The target is an HPt domain-containing protein from Actinomycetes.

Target sequence, possibly a single domain: MTEQPVHDAVAALWERFRPLVSSRIETLERFAEGDPRLGAGEAARAAHNLAGALGSYGRHDGSRTARRIEQALRADTPLPEAWLRNEVARLRAEVQ

Starting nanobody, numbered sequentially along the chain: EVQLVESGGGLVQAGGSLRLSCVASGITISDRTMAWYRQPPGNERDWVATISPRRTFIADSVKGRFTVSRDNAKNTLYLQMNSLEPEDTATYYCWDRDNQIWGQGTLVTVSS

Co-folded model of the target and the binder:
């Protein structure tokens, strides 16, 4: 297969944008841990952006976890906070 | 059943210090998000501080003067209040985020 240049480019993009991904995960961590200055809409937007970006960088487990978080944050029902903390921890682990 | 009991309030002169305690039963506080709120006389409850397993957050109005902490062995949440001002006069409540349970409150009065 002659896709090594494509894989190298994706890996290079991942390393370049890893700090932004980490910053967005930190937004979710702060929200999950009770920072009252962050709203659910801001957290949902961070999760949305993470789901798309992680999918593009080949981090499919992380992309799926971010999608679950986004869907939960946008739902019209109360969000179990222990569940959210655990999902954000999973997301952090899946992107490392 | 989850219960939260605040203590340590009282009358204190401006510039003084107090340490509030919130003893929890029915939960183990070490892995929870807990907070302090205060209700000045005739006003709404205002957020003061939050502690979670890995983070603390402090309201800007008290940042540098108040510190939140916990002692897991005593299952107790603390609020250390330094450089108290008359505007800090309020009933202080602890709160468990997951169960949305409040304590009964402890009154802090800061005189000039």
């Amino acid at each position: 297969m002659t896709e090594q240049p494509v894989h190298d480019a994706v890996a290079a993009l991942w390393e370049r944008f890893r700090p932004l991904v980490s910053s967005r995960i930190e937004t979710l961590e702060r929200f999950a841990e009770g920072d009252p200055r962050l709203g659910a809409g801001e957290a949902a937007r961070a999760a949305h952006n993470l789901a798309g970006a992680l999918g593009s960088y080949g981090r499919h487990d992380g992309s799926r976890t971010a999608r679950r978080i986004e869907q939960a944050l946008r739902a019209d029902t109360p969000l179990p906070e222990a569940w959210l903390r655990n999902e954000v921890a999973r997301l952090r682990a899946e992107v490392q | 059943e989850v219960q939260l009991v605040e203590s340590g309030g009282g009358l204190v002169q401006a510039g003084g210090s107090l340490r509030l305690s919130c003893v929890a039963s029915g939960i183990t506080i070490s892995d929870r998000t807990m907070a302090w709120y205060r209700q000045p006389p005739g006003n709404e409850r205002d957020w003061v501080a939050t502690i979670s397993p890995r983070r603390t957050f402090i309201a800007d109005s008290v940042k540098g003067r108040f510190t939140v902490s916990r002692d897991n062995a005593k299952n107790t949440l603390y609020l250390q209040m330094n450089s108290l001002e008359p505007e800090d006069t309020a009933t202080y409540y602890c709160w468990d985020r997951d169960n949305q349970i409040w304590g009964q409150g402890t009154l802090v009065t800061v005189s000039s």

Every structure and outcome here comes from a computed prediction, with nothing measured in the lab.

## Round 1: D98S

D98S replaces a CDR3 aspartate that lies against the target's Glu81, bringing two negative charges together. The variant is predicted to bind better and becomes the running best. Ser98 hydrogen-bonds to Glu81, and the binder's Arg54 gains contact with the target's Glu33. The benefit probably comes from trading repulsion for a small hydrogen-bond donor.

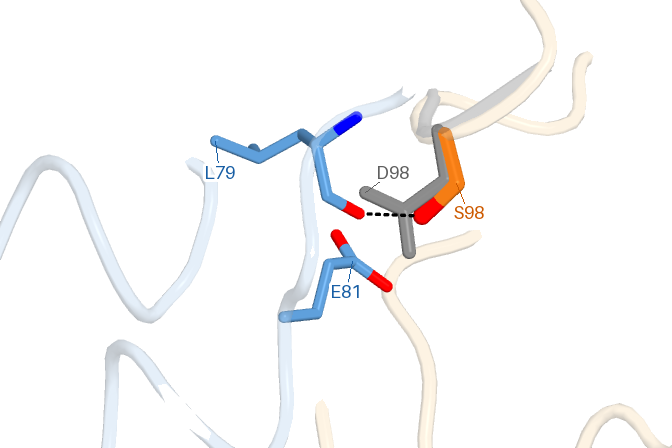
D98S near the target's Leu79 and Glu81, with the old binder overlaid on the new pose (old side chain gray, new orange, target residues blue). Each close-up shows one of several predicted models, with close polar atoms joined by dashes; the discussion ignores those that don't recur across predictions.

## Round 2: S52D

In CDR2, Ser52 rests against the target's Glu33 and hydrogen-bonds to both its side chain and its backbone. S52D scores far below the running best and is discarded. The variant has no reliably modelled position on the target. Aspartate is larger than serine and lacks its hydroxyl donor, which may explain the loss; its negative charge is unlikely to help beside a glutamate.

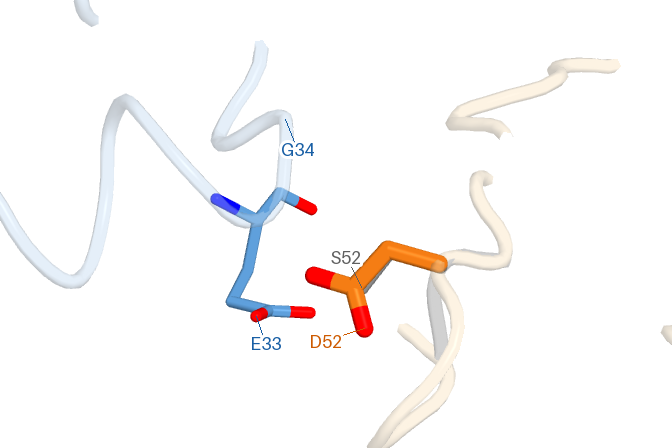
S52D overlaid on the earlier pose, beside the target's Glu33 and Gly34.

## Round 3: P53M, R55N, R97E and S98K

P53M and R55N alter CDR2 residues that touch the target's Arg85 and Glu33, respectively. In CDR3, S98K replaces the serine bonded to the target's Glu81. R97E replaces an arginine that forms a salt bridge with Glu81, hydrogen-bonds to the Phe31 backbone and lies against Phe31 and Gly34.

The combination is predicted to bind far worse and is dropped. Its placement is too uncertain to assign contacts. Reversing the charge facing Glu81 is a plausible cause, but the four effects cannot be separated.

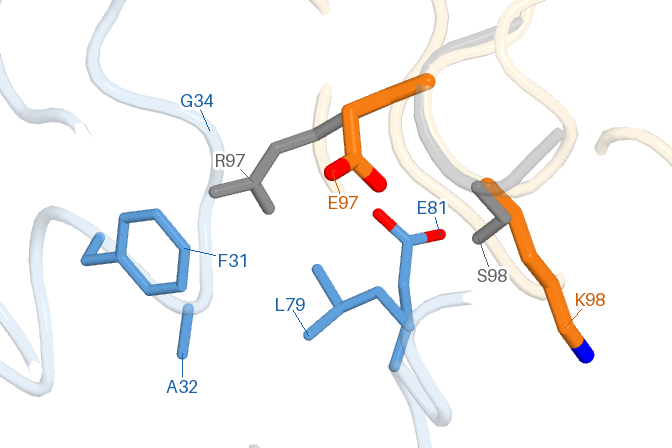
R97E and S98K overlaid on the earlier pose, near the target's Phe31, Gly34 and Glu81.

## Round 4: D31Q

D31Q changes a CDR1 residue whose backbone hydrogen-bonds to the target's Arg85. It is predicted to be harmless but no improvement, so Asp31 stays. Glutamine makes the same bond, and a main-chain contact would be expected to depend little on the side chain.

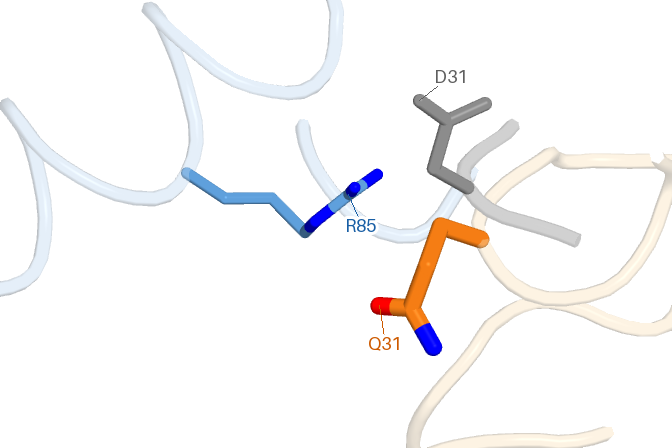
D31Q beside the target's Arg85.

## Round 5: S52K

S52K puts a long, positive side chain in place of the serine bonded to the target's Glu33. The mutation is predicted to be very harmful and is not kept. No dependable binding geometry emerges. Although lysine complements glutamate in charge, it probably needs more room than this position offers.

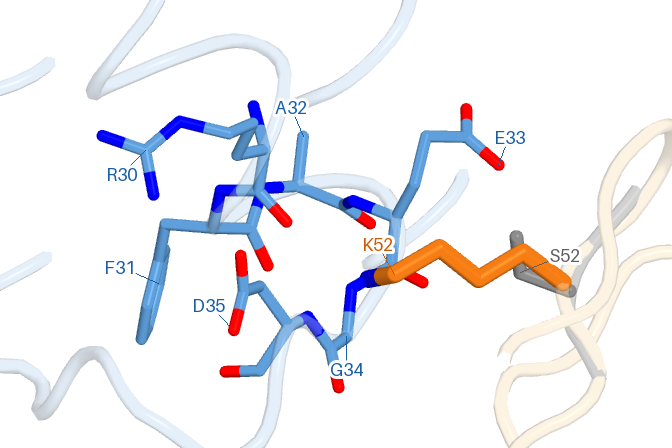
S52K overlaid on the earlier pose, with the target's Arg30 through Asp35.

## Round 6: S52L

With S52L, a hydrophobic residue replaces the same serine and its two hydrogen bonds to the target's Glu33. The variant scores far below the running best, and Ser52 remains. The modelled complex is again uncertain. Leucine adds bulk and has no side-chain donor, so crowding and lost bonds may both contribute.

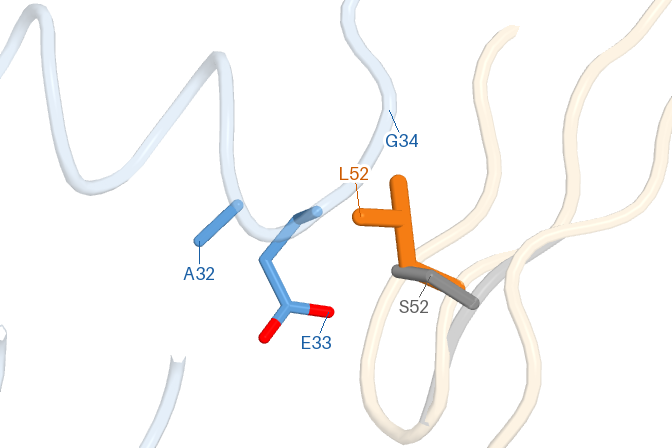
S52L overlaid on the earlier pose, near the target's Ala32, Glu33 and Gly34.

## Round 7: S52R

S52R exchanges the hydroxyl that engages the target's Glu33 for a guanidinium group on a long chain. It is predicted to bind far worse and is set aside. The binder cannot be placed with confidence. Arginine has several donors, so the result suggests that they are of little use without serine's compact shape.

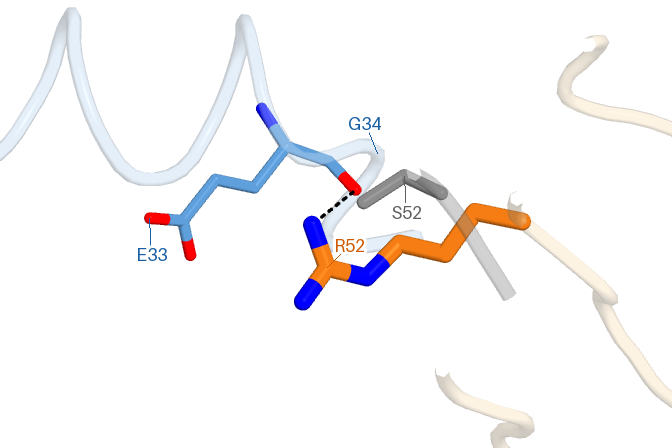
S52R beside the target's Glu33 and Gly34.

## Round 8: R97F

R97F substitutes an aromatic ring for the CDR3 arginine that pairs with the target's Glu81, bonds to the Phe31 backbone and touches Phe31 and Gly34. This mutation is predicted to be very harmful, and Arg97 is retained. No trustworthy arrangement results. Phenylalanine can supply neither the salt bridge nor a side-chain hydrogen bond, and nonpolar contact alone appears insufficient.

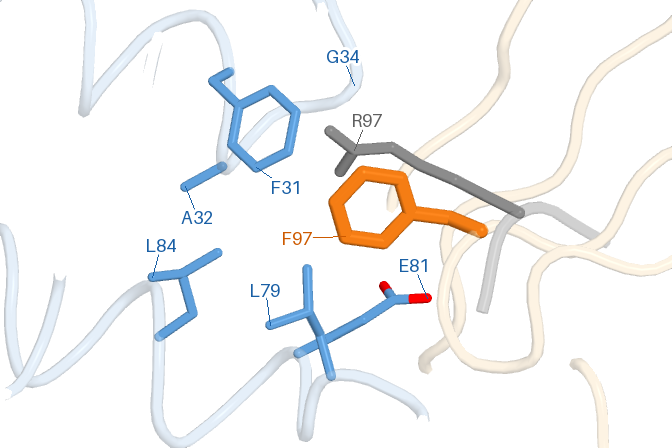
R97F among the target's Phe31, Gly34, Leu79, Glu81 and Leu84.

## Round 9: S52I

S52I introduces a branched hydrocarbon side chain where serine hydrogen-bonds to the target's Glu33. It scores far below the running best and is dropped, with its position on the target unresolved. Acidic, basic and hydrophobic replacements have now fared alike. All exceed serine in size and lack its hydroxyl, which points to a tight polar site.

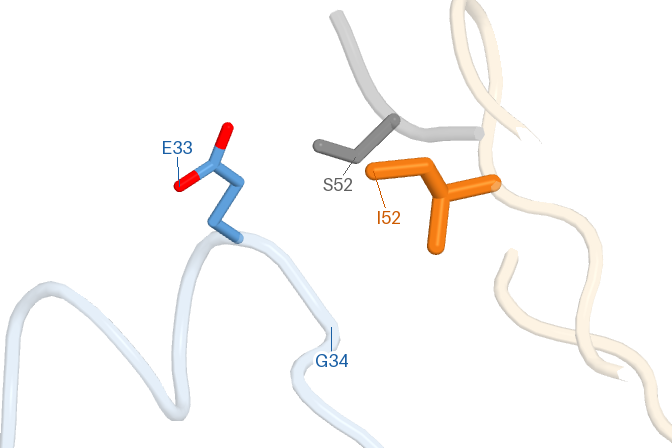
S52I beside the target's Glu33 and Gly34.

## Round 10: R32K, T33R, R97M and S98H

In CDR1, R32K changes a residue that only grazes the target's Glu81 and Arg85, while T33R replaces a threonine bonded to Glu81 through both backbone and side chain. In CDR3, R97M replaces the arginine that engages the target's Phe31, Gly34 and Glu81, and S98H replaces another hydrogen-bond partner of Glu81.

Together they are predicted to bind far worse, and none is kept. The model gives no dependable contacts. Several partners of Glu81 change at once, so blame cannot be assigned, although the loss of Arg97 is shared with rounds 3 and 8.

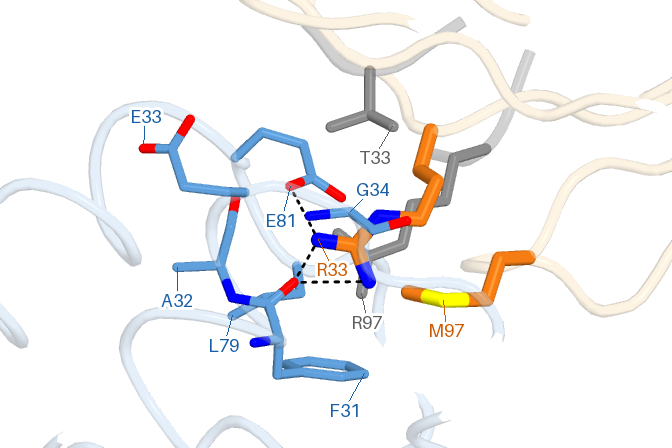
T33R and R97M near the target's Phe31, Gly34, Leu79 and Glu81.

## Round 11: F57Y

F57Y adds a hydroxyl to the CDR2 ring that lies across the target's Glu33 and the loop of Gly34, Asp35 and Pro36. The variant is predicted to bind far better and becomes the running best.

Tyr57 still covers the loop and now hydrogen-bonds to the Glu33 backbone, probably anchoring the ring. Other contacts shift too. The binder's Arg32 settles against the target's Glu81, its Thr33 meets Gly34, and its Ser98 forms a main-chain hydrogen bond with Leu79. Meanwhile, the binder's Ser52, Arg54 and Arg55 each give up a contact with Glu33.

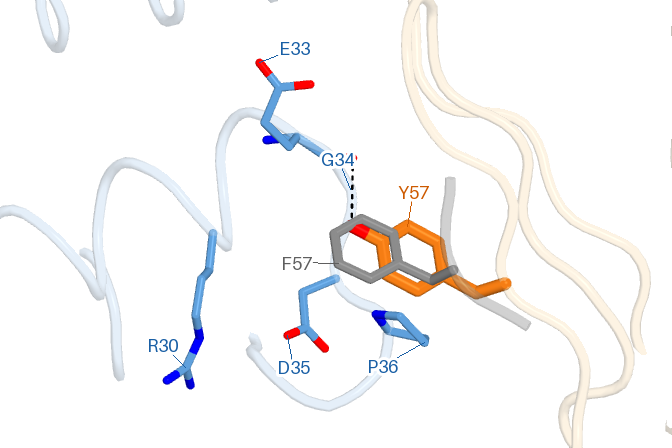
F57Y with the target's Arg30, Glu33, Gly34, Asp35 and Pro36.

## Round 12: N99Y

N99Y enlarges a CDR3 residue that rests on the target's Pro78. The variant scores level with the running best and is not adopted. Tyrosine keeps the proline contact, and the binder's Ser98 moves against the target's Leu79. However, the binder's Arg32 and Thr33 lose some contacts with the target's Glu81 and Gly34, so gains and losses may cancel.

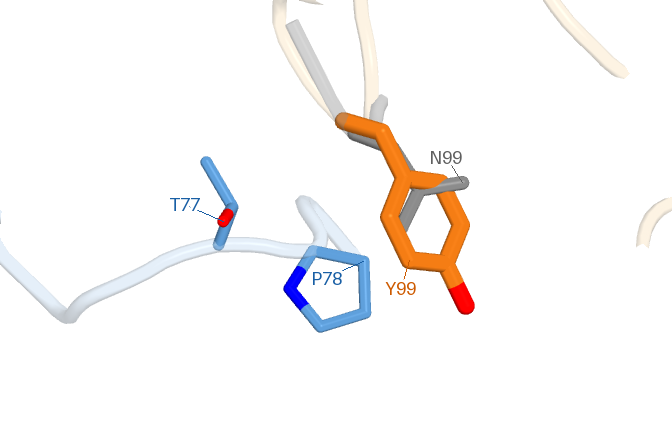
N99Y beside the target's Thr77 and Pro78.

## Round 13: Y57L

Y57L replaces the tyrosine that bonds to the target's Glu33 backbone and covers Gly34 through Pro36. It is predicted to be very harmful, so Tyr57 stays. Leucine makes no hydrogen bond and only skims the loop, while the binder's Thr33 loses its Gly34 contact and its backbone bond to the target's Glu81. The site seems to need the reach and flat face of a ring as well as the hydroxyl.

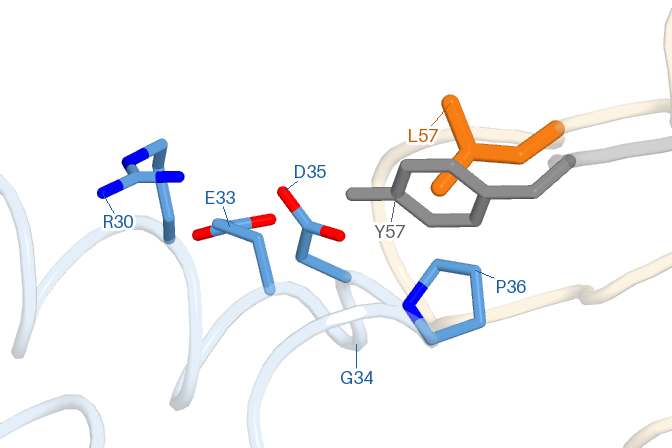
Y57L near the target's Glu33, Gly34, Asp35 and Pro36.

## Round 14: S98Y

Ser98 of the binder now makes two hydrogen bonds to the target's Leu79 backbone, one from its main chain and one from its side chain. S98Y is predicted to bind far worse and is discarded. Tyrosine reaches the target's Phe31, Leu79, Glu81 and Leu84, but both bonds disappear, as does the contact between the binder's Arg32 and Glu81. The bulky ring probably prevents the two backbones from pairing, and its wider contact does not compensate.

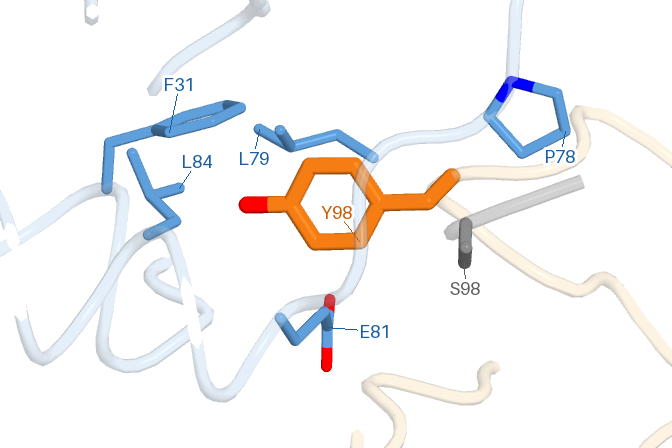
S98Y among the target's Phe31, Pro78, Leu79, Glu81 and Leu84.

## Round 15: R32K

R32K shortens the positive CDR1 side chain that lies against the target's Glu81. The effect is predicted to be neutral, leaving the running best unchanged. Lysine only brushes Glu81, and the binder's Thr33 loses contact with the target's Gly34. Neither contact appears essential.

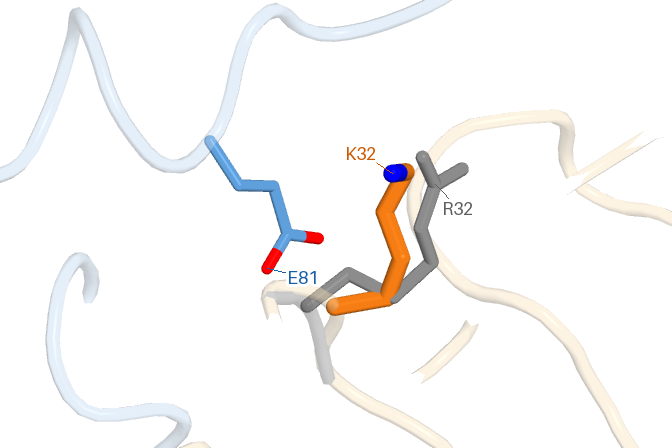
R32K beside the target's Glu81.

## Round 16: R54I, R55K, Y57L and S98T

R54I replaces a CDR2 arginine salt-bridged to the target's Glu33, and R55K changes a neighbor that scarcely reaches that residue. Y57L replaces the ring bonded to the Glu33 backbone and spread over the adjoining loop. S98T adds a methyl group to the serine bonded to the target's Leu79.

The set scores far below the running best and is dropped. Ile54 touches Glu33 while Lys55 takes over the salt bridge. Thr98 keeps the main-chain bond to Leu79, meets the target's Pro78 and bonds to Glu81. Leu57 again makes only marginal contact, and the binder's Asp31 loses its backbone bond to the target's Arg85. Given round 13, Y57L could account for the decline, leaving the other mutations' effects uncertain.

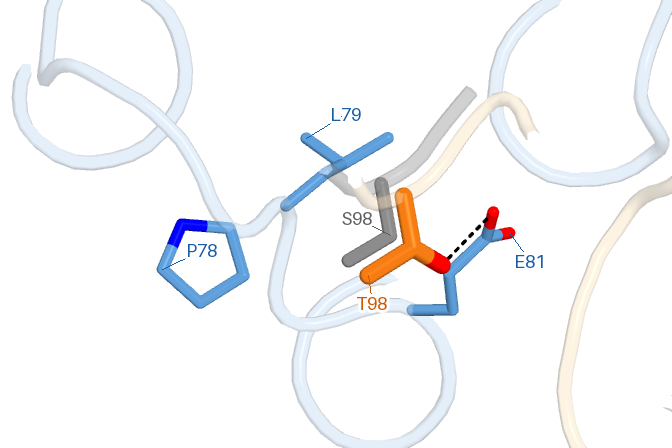
S98T near the target's Pro78, Leu79 and Glu81.

## Round 17: S30E, R32L, T33V and N99Y

S30E changes a CDR1 residue with no stable target contact, and R32L replaces the arginine lying against the target's Glu81. T33V removes the hydroxyl from a threonine that touches the target's Gly34 and bonds twice to Glu81. N99Y alters the CDR3 residue on the target's Pro78.

The combination is predicted to be helpful, and all four mutations enter the running best. Val33 fits against Gly34 and Glu81 without the hydrogen bonds, Leu32 only grazes Glu81, Tyr99 rests on Pro78, and Glu30 makes no lasting contact. The binder's unchanged Asp31 gains a salt bridge with the target's Arg85 and contact with Ala82. A subtle repositioning of CDR1 may explain the gain, but no single mutation can be credited, and N99Y alone was neutral.

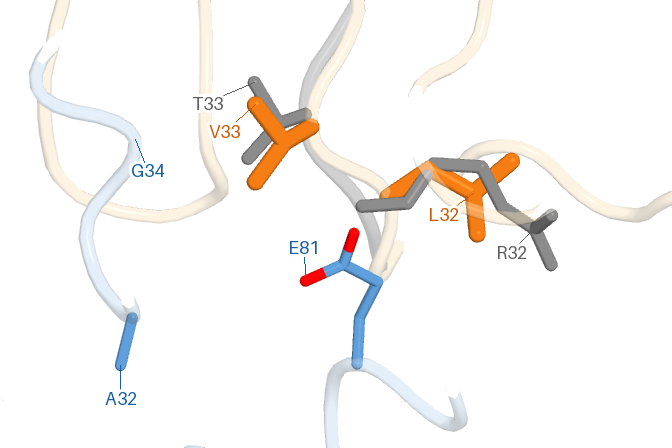
T33V and R32L near the target's Ala32, Gly34 and Glu81.

## Round 18: Y99F

Y99F removes the hydroxyl from the CDR3 ring resting on the target's Pro78. The variant is predicted to bind about as well, and Tyr99 is retained. Phenylalanine makes the same contact, suggesting that the hydroxyl contributes little here.

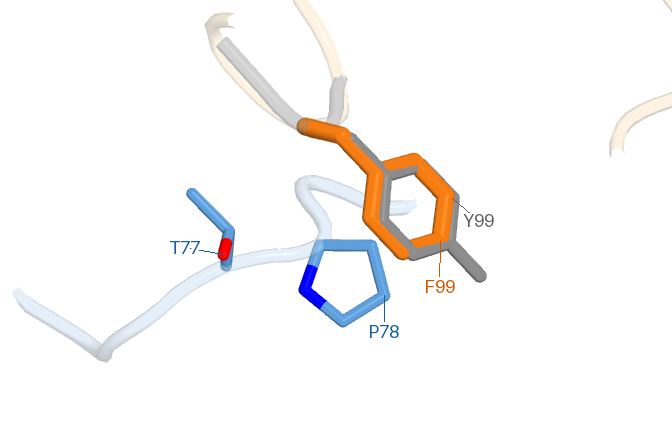
Y99F beside the target's Thr77 and Pro78.

## Round 19: Y57L

Y57L, now in the updated binder, replaces the tyrosine that bonds to the target's Glu33 backbone and lies over Gly34, Asp35 and Pro36. It is predicted to bind worse and is not kept. Leucine once more falls short of close contact with the loop. The binder's Ser52 regains a bond to the Glu33 side chain, which may be why the penalty is smaller than in round 13.

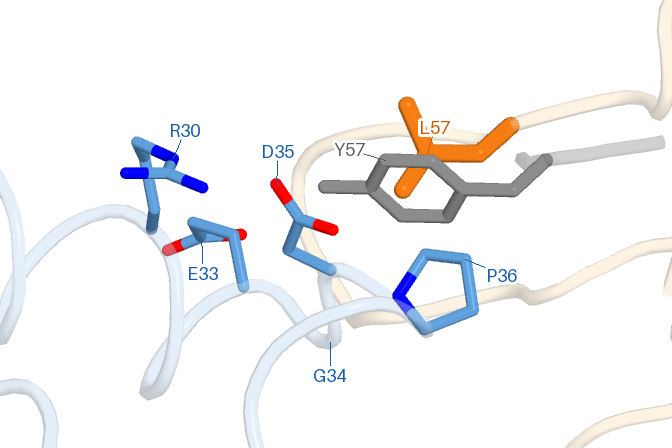
Y57L with the target's Arg30, Glu33, Gly34, Asp35 and Pro36.

## The resulting design

The best design overall comes from round 17 and carries S30E, R32L, T33V, F57Y, D98S and N99Y. Its interface is modelled with confidence, and it is predicted to bind far better than the starting nanobody.

Final sequence: EVQLVESGGGLVQAGGSLRLSCVASGITIEDLVMAWYRQPPGNERDWVATISPRRTYIADSVKGRFTVSRDNAKNTLYLQMNSLEPEDTATYYCWDRSYQIWGQGTLVTVSS

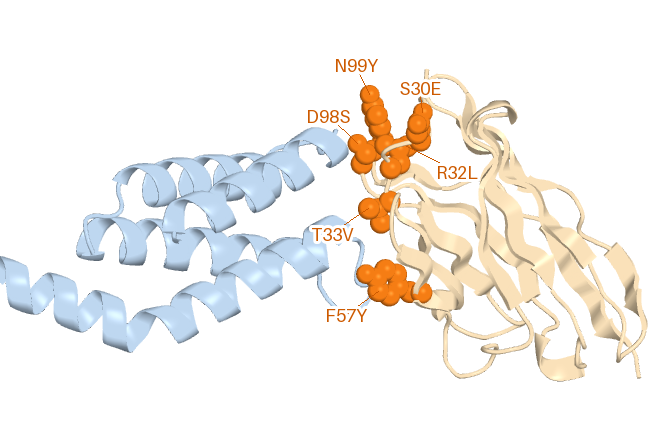
The final complex, with the target pale blue, the binder pale orange and the side chains that differ from the start as orange spheres.

## What the predictions favor

The predictions favor a binder that hydrogen-bonds to the target's backbone in and beside two loops. Around the target's Glu33 through Pro36, binder position 57 prefers tyrosine, whose ring covers the loop while its hydroxyl reaches the Glu33 backbone. Position 52 calls for a small polar residue, and every tested replacement for serine fares badly. Arg54 adds a salt bridge to Glu33, and framework Trp47 rests on Pro36, though neither is tested in isolation.

Around the target's Leu79 and Glu81, the favored arrangement is arginine at binder position 97, linking Glu81 to the Phe31 backbone, and a compact serine at 98 bonded to the Leu79 backbone. Position 99 is more tolerant, accepting asparagine, tyrosine or phenylalanine on the target's Pro78. In CDR1, Asp31 pairs with the target's Arg85 and Val33 meets Gly34 and Glu81, while position 32 appears permissive.

The changes to avoid are enlarging Ser52, replacing the ring at 57 with leucine, removing Arg97, and placing an acid or a bulky ring at position 98.